User: The target is a mechanosensitive ion channel family protein from Planctomycetota.

Target sequence: MKQEEIINLVQQKLDMHQPKDYRLDVEPRSVRQEQDWWFVGVKPSTAGIRRYSYYDVMAQVSREIEDQCGVNITLVPPPSGVRRKD

Starting antibody Fv, numbered sequentially along each chain: VH: QVQLVQSGAEVKKPGASVKVSCKASGYIKKVPFLHWVRQAPGQGLEWMGEIIPFYGDTNYNEKFNTRVTMTRDTSTSTVYMELSSLRSEDTAVYYCVLESVSYGFIGFLYWGQGTTVTVSS VL: DIQLTQSPSFLSASVGDRVTITCSASTSDIIVEWYQQKPGKAPKLLIYTTSKLHSGVPSRFSGSGSGTEFTLTISSLQPEDFATYYCHQNYDTPATFGQGTKLEIK

Reply: Every structure and outcome here comes from computational prediction, with nothing measured in an assay.

User: What does heavy K29Y do?

Reply: In CDR-H1, heavy K29 lies against target W37 and F39 and makes a backbone hydrogen bond to T74. The substitution is predicted to be neutral, so the starting design remains the parent. Tyrosine keeps only F39, suggesting the other contacts are dispensable here.

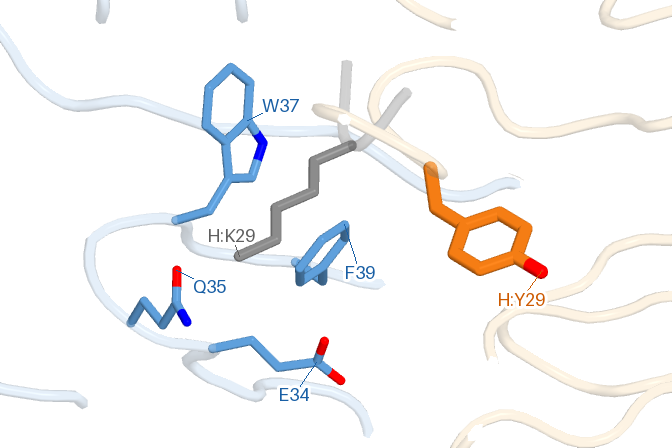
Heavy K29Y, with the old side chain gray, the new one orange, and target E34, Q35, W37 and F39 blue. In every panel, a dashed line is a polar contact in that particular model; the description keeps to bonds found in a majority of the models.

User: And heavy F105T?

Reply: This CDR-H3 phenylalanine rests on target Y52. The variant scores above the parent and replaces it. Threonine has no stable contact, but heavy K30 gains a salt bridge to target E66 and heavy P32 meets target V76, so the benefit may be indirect.

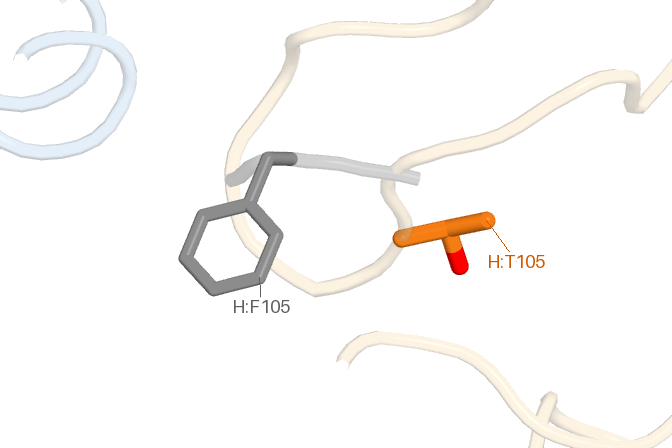
Heavy F105T, with the old binder laid onto the new pose.

User: What about heavy E99Q?

Reply: Heavy E99, in CDR-H3, forms a salt bridge with target R51 and a hydrogen bond with target Y55. This step scores far below the parent. Glutamine only grazes target Y52 and Y55; in this pose, the charge pairing with R51 probably matters.

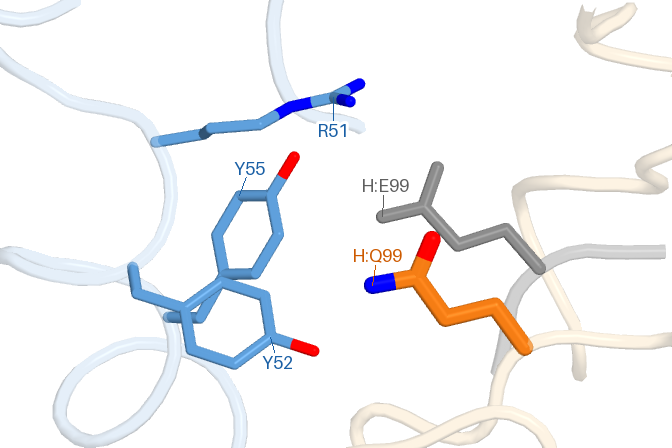
Heavy E99Q beside target R51, Y52 and Y55.

User: How do heavy Y103P, light I31Y and light N90F fare together?

Reply: Heavy Y103 touches target A59 and R63, while both light residues touch target Y52. The combination is predicted to be beneficial and becomes the parent. Proline keeps A59, light Y31 has no lasting contact, and light F90 reaches target S80. Proline may stiffen CDR-H3, but no single substitution can take the credit.

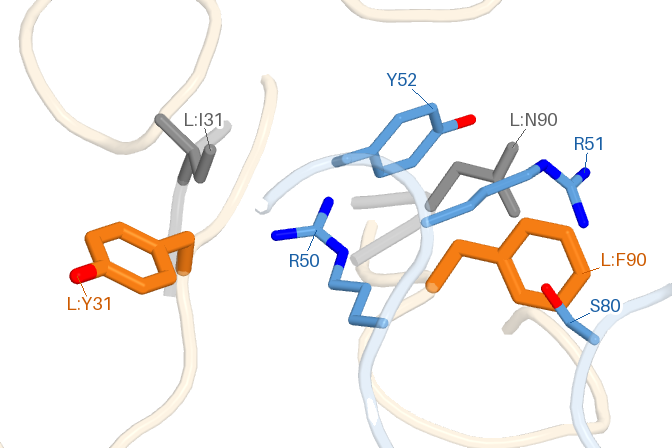
Light N90F and I31Y with target R50, R51, Y52 and S80.

User: What if heavy E99Q comes with light Y31W?

Reply: Heavy E99 still engages target R51 and Y55, whereas light Y31 has no regular partner. The pair is predicted to be strongly deleterious. Tryptophan reaches target Y52, but the salt bridge disappears and the pose shifts, apparently costing more than the new packing returns.

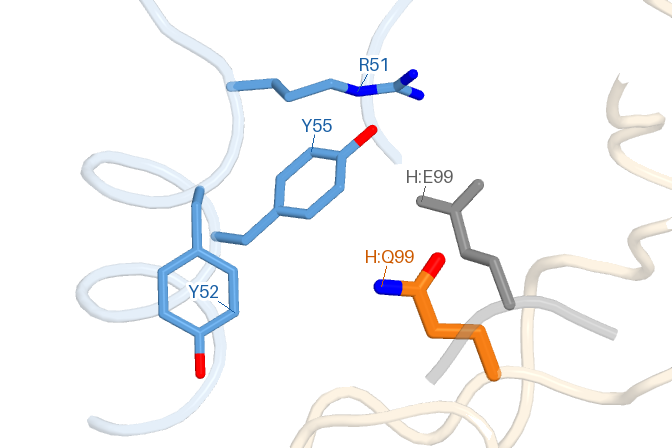
Heavy E99Q near target R51, Y52 and Y55.

User: And heavy F33Y with light T93R?

Reply: Heavy F33 sits against target R51 and the prolines P77 to P79; light T93 brushes target S80 and G81. The result scores below the parent. Tyrosine retains only R51 and P77, and the new arginine lies near R51. Reduced packing and charge repulsion could both contribute.

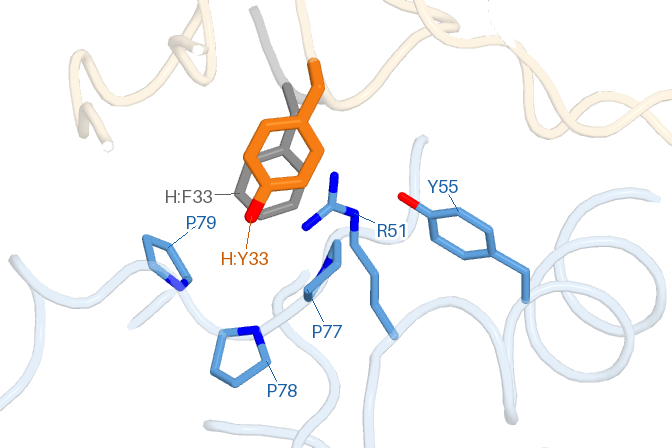
Heavy F33Y with target R51, Y55 and P77 to P79.

User: What does heavy E99Q do alone on this parent?

Reply: The glutamate pairs with target R51 and hydrogen-bonds to target Y55. Its replacement scores far below the parent. Glutamine merely skims that tyrosine and the binder moves, so this substitution could explain the earlier drop without light Y31W.

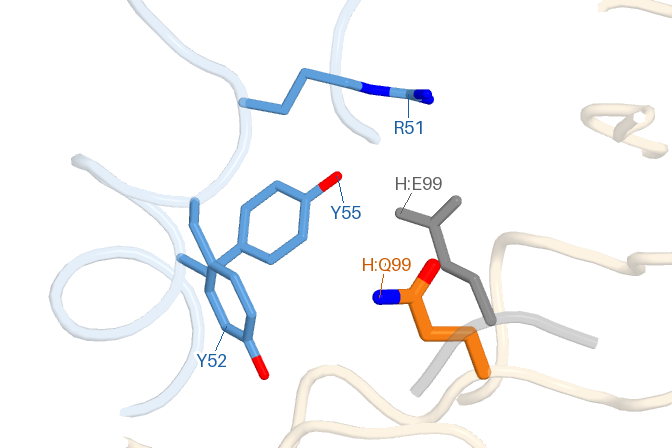
Heavy E99Q and target R51, Y52 and Y55.

User: How about heavy I106V with light Y91D?

Reply: Heavy I106 contacts target Y52, and light Y91 hardly reaches target R50. This step is predicted to be deleterious. Valine keeps Y52, while aspartate meets R50 and hydrogen-bonds to the R51 and Y52 backbone. However, the pose shifts and heavy F33 loses target R51 and P79, among losses that may outweigh those gains.

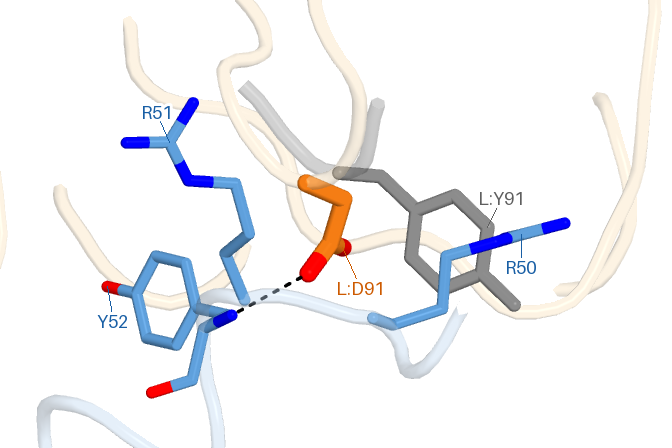
Light Y91D with target R50, R51 and Y52, the old binder laid onto the new pose.

User: What happens with heavy F33P and F54I?

Reply: Heavy F33 covers target R51 and P77 to P79, and heavy F54, in CDR-H2, leans on target F39. The variant falls far below the parent. In an altered pose, isoleucine touches target R32, E34 and F39, but proline keeps only P77. Losing a ring well suited to stacking on prolines is a plausible cause, though it is not isolated.

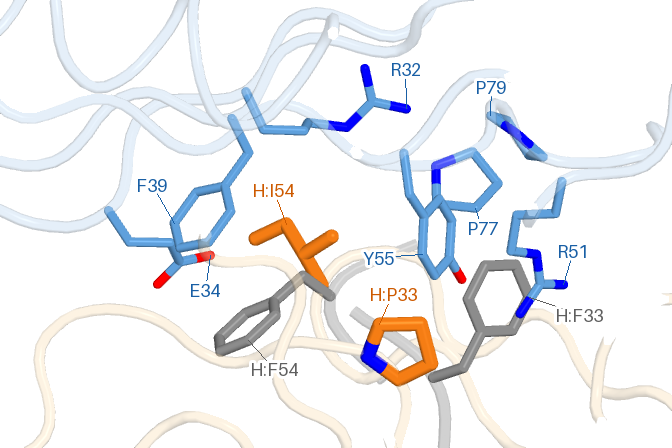
Heavy F33P and F54I with target R32, E34, F39, R51, Y55, P77 and P79.

User: And heavy E50Y with light F90L and Y91E?

Reply: Heavy E50 forms a salt bridge with target R51, touches P79 and hydrogen-bonds to the S80 backbone. Light F90 contacts target S80, and light Y91 grazes target R50. Together the substitutions score below the parent. The binder shifts, and both new light residues hydrogen-bond with R51, but heavy Y50 finds no stable partner. The lost charge pairing may be the larger effect.

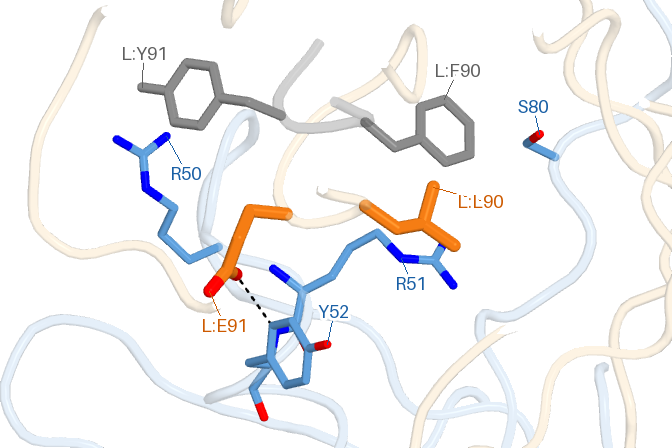
Light Y91E and F90L with target R50, R51, Y52 and S80.

User: What about light A95L?

Reply: This CDR-L3 alanine has no persistent target contact. The substitution is predicted to be deleterious. Leucine makes none either, so direct contacts do not explain it. Its bulk may disturb neighbors, since light F90 loses target S80 and heavy D57 loses target P79.

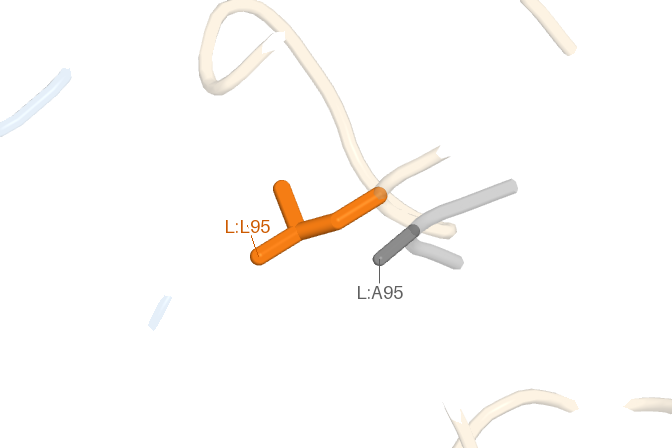
Light A95L in close-up.

User: How do heavy P103Y, heavy G107A and light F90N do?

Reply: Heavy P103 touches target A59, light F90 touches target S80, and heavy G107 has no consistent contact. This step scores far below the parent. Neither new heavy residue engages the target, and asparagine only brushes target R51. The loops may prefer the proline, glycine or phenylalanine, but their effects cannot be separated.

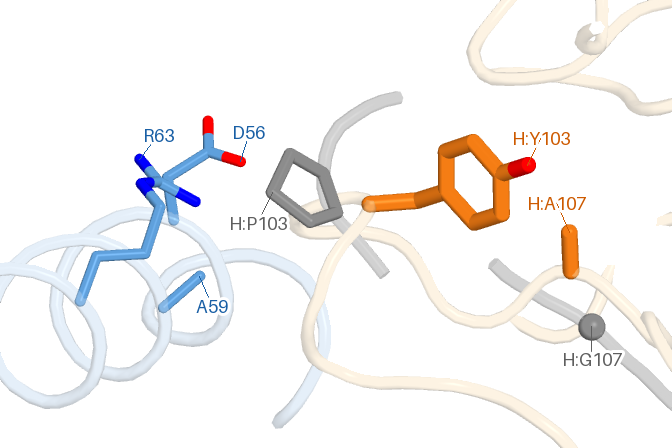
Heavy P103Y and G107A with target D56, A59 and R63.

User: And heavy P32H, T58L and I106Y?

Reply: Heavy P32 rests on target V76, heavy T58 skims target P79, and heavy I106 meets target Y52. The set is predicted to be strongly deleterious. Histidine disengages, leucine makes a backbone hydrogen bond with target R83, and tyrosine spans target Y52 and Y55. The larger side chains may force the accompanying pose shift, which costs heavy Y55 its contacts with target F39 to G41.

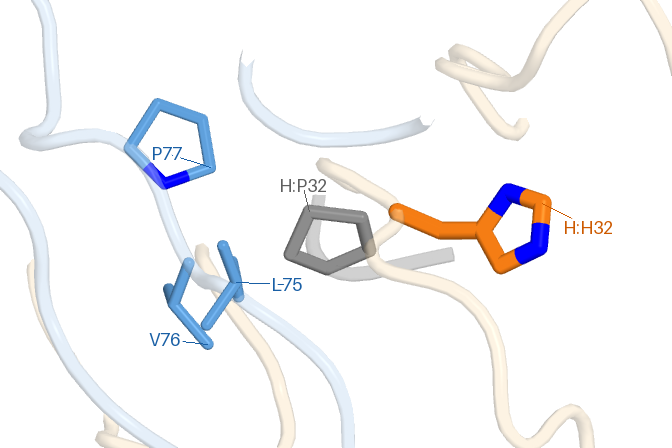
Heavy P32H with target L75, V76 and P77.

User: What about heavy F54V with T105F?

Reply: Heavy F54 touches target F39, while heavy T105 lacks a stable contact. The pair scores above the parent and is carried forward. Valine contacts target R32 and F39; the restored phenylalanine finds no regular partner. The pose changes, with heavy F33 trading target R51 and P79 for target Y55 and V76. That reseating may supply the gain, and the preference at heavy 105 seems to depend on context.

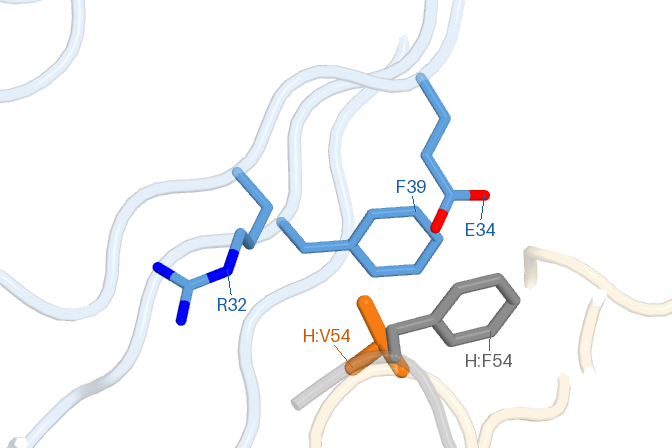
Heavy F54V with target R32, E34 and F39.

User: How does heavy D57T with E99Q fare?

Reply: Heavy D57 touches target P79 and hydrogen-bonds to the S80 backbone, and heavy E99 pairs with target R51. The step is predicted to be beneficial, giving a new parent. Threonine lightly touches target P78 and P79, and glutamine grazes target Y55. Heavy K29 gains a hydrogen bond to the target E34 backbone, and light F90 meets target Y55. Perhaps the reseated pose depends less on the E99 charge, or D57T compensates for its loss.

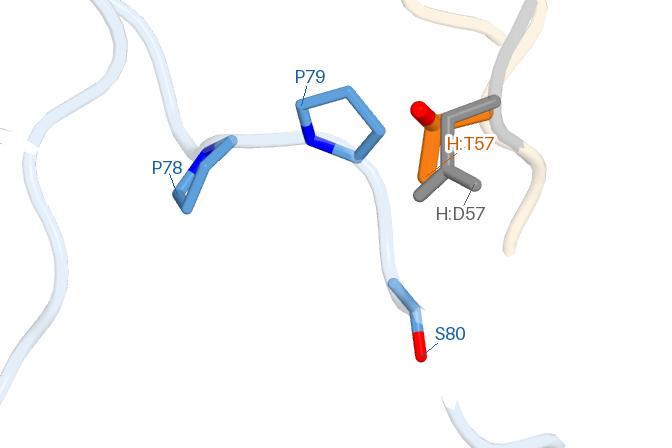
Heavy D57T with target P78, P79 and S80.

User: And heavy V31Y with light A95L?

Reply: Heavy V31 has no lasting contact, and light A95 just reaches target R51. The variant scores level with the parent, which stays. Tyrosine remains unengaged and leucine still only brushes R51, while gains and losses elsewhere seem to cancel.

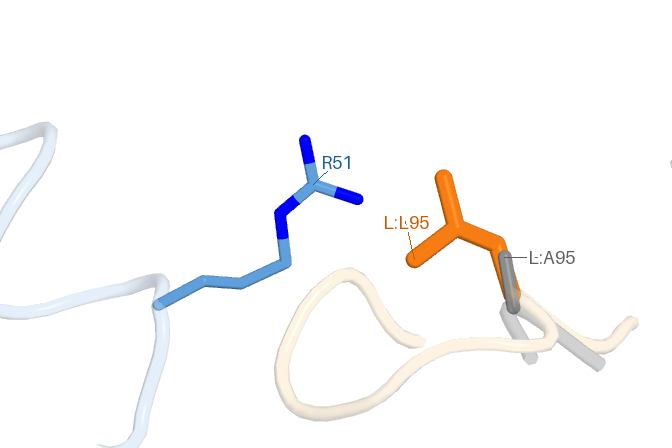
Light A95L beside target R51.

User: Which design is best overall?

Reply: It carries heavy F54V, D57T, E99Q and Y103P with light I31Y and N90F; heavy 105 is phenylalanine again. It scores far above the start, with a confidently predicted interface.

Final design: VH: QVQLVQSGAEVKKPGASVKVSCKASGYIKKVPFLHWVRQAPGQGLEWMGEIIPVYGTTNYNEKFNTRVTMTRDTSTSTVYMELSSLRSEDTAVYYCVLQSVSPGFIGFLYWGQGTTVTVSS VL: DIQLTQSPSFLSASVGDRVTITCSASTSDIYVEWYQQKPGKAPKLLIYTTSKLHSGVPSRFSGSGSGTEFTLTISSLQPEDFATYYCHQFYDTPATFGQGTKLEIK

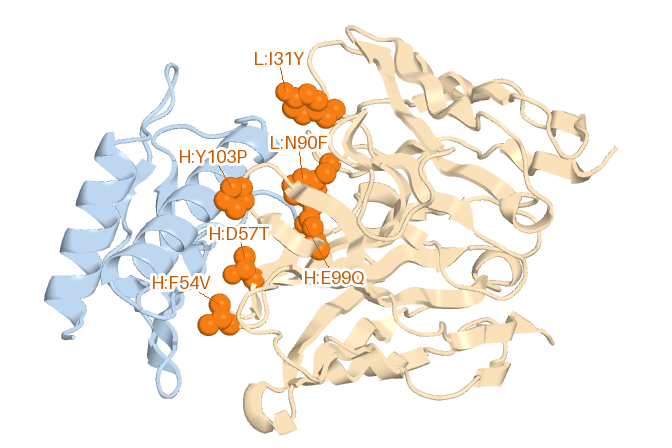
The final complex, target pale blue and binder pale orange, with side chains that differ from the start as orange spheres.

User: What does this target want from a binder?

Reply: The predictions favor nonpolar and aromatic packing along target V76 to P79, supplied by heavy P32, F33, I52 and Y55, with that tyrosine also hydrogen-bonding to the target backbone. Heavy K29 and K30 lay long side chains on target W37, and K30 pairs with target E66. Compact heavy V54 fits target R32 and F39, as heavy P103 fits target A59 and R63.

Around target R50, R51 and Y52, they favor an acid at heavy 50 for R51, plus aromatic packing and backbone hydrogen bonds from light F90 and Y91. A second acid at heavy 99 matters in the earlier poses, and its removal is tolerated only after reseating and alongside heavy D57T.

They disfavor designs that replace heavy P32, F33 or E50, make light 91 acidic, or put arginine near target R51, although each of those warnings comes from combined substitutions.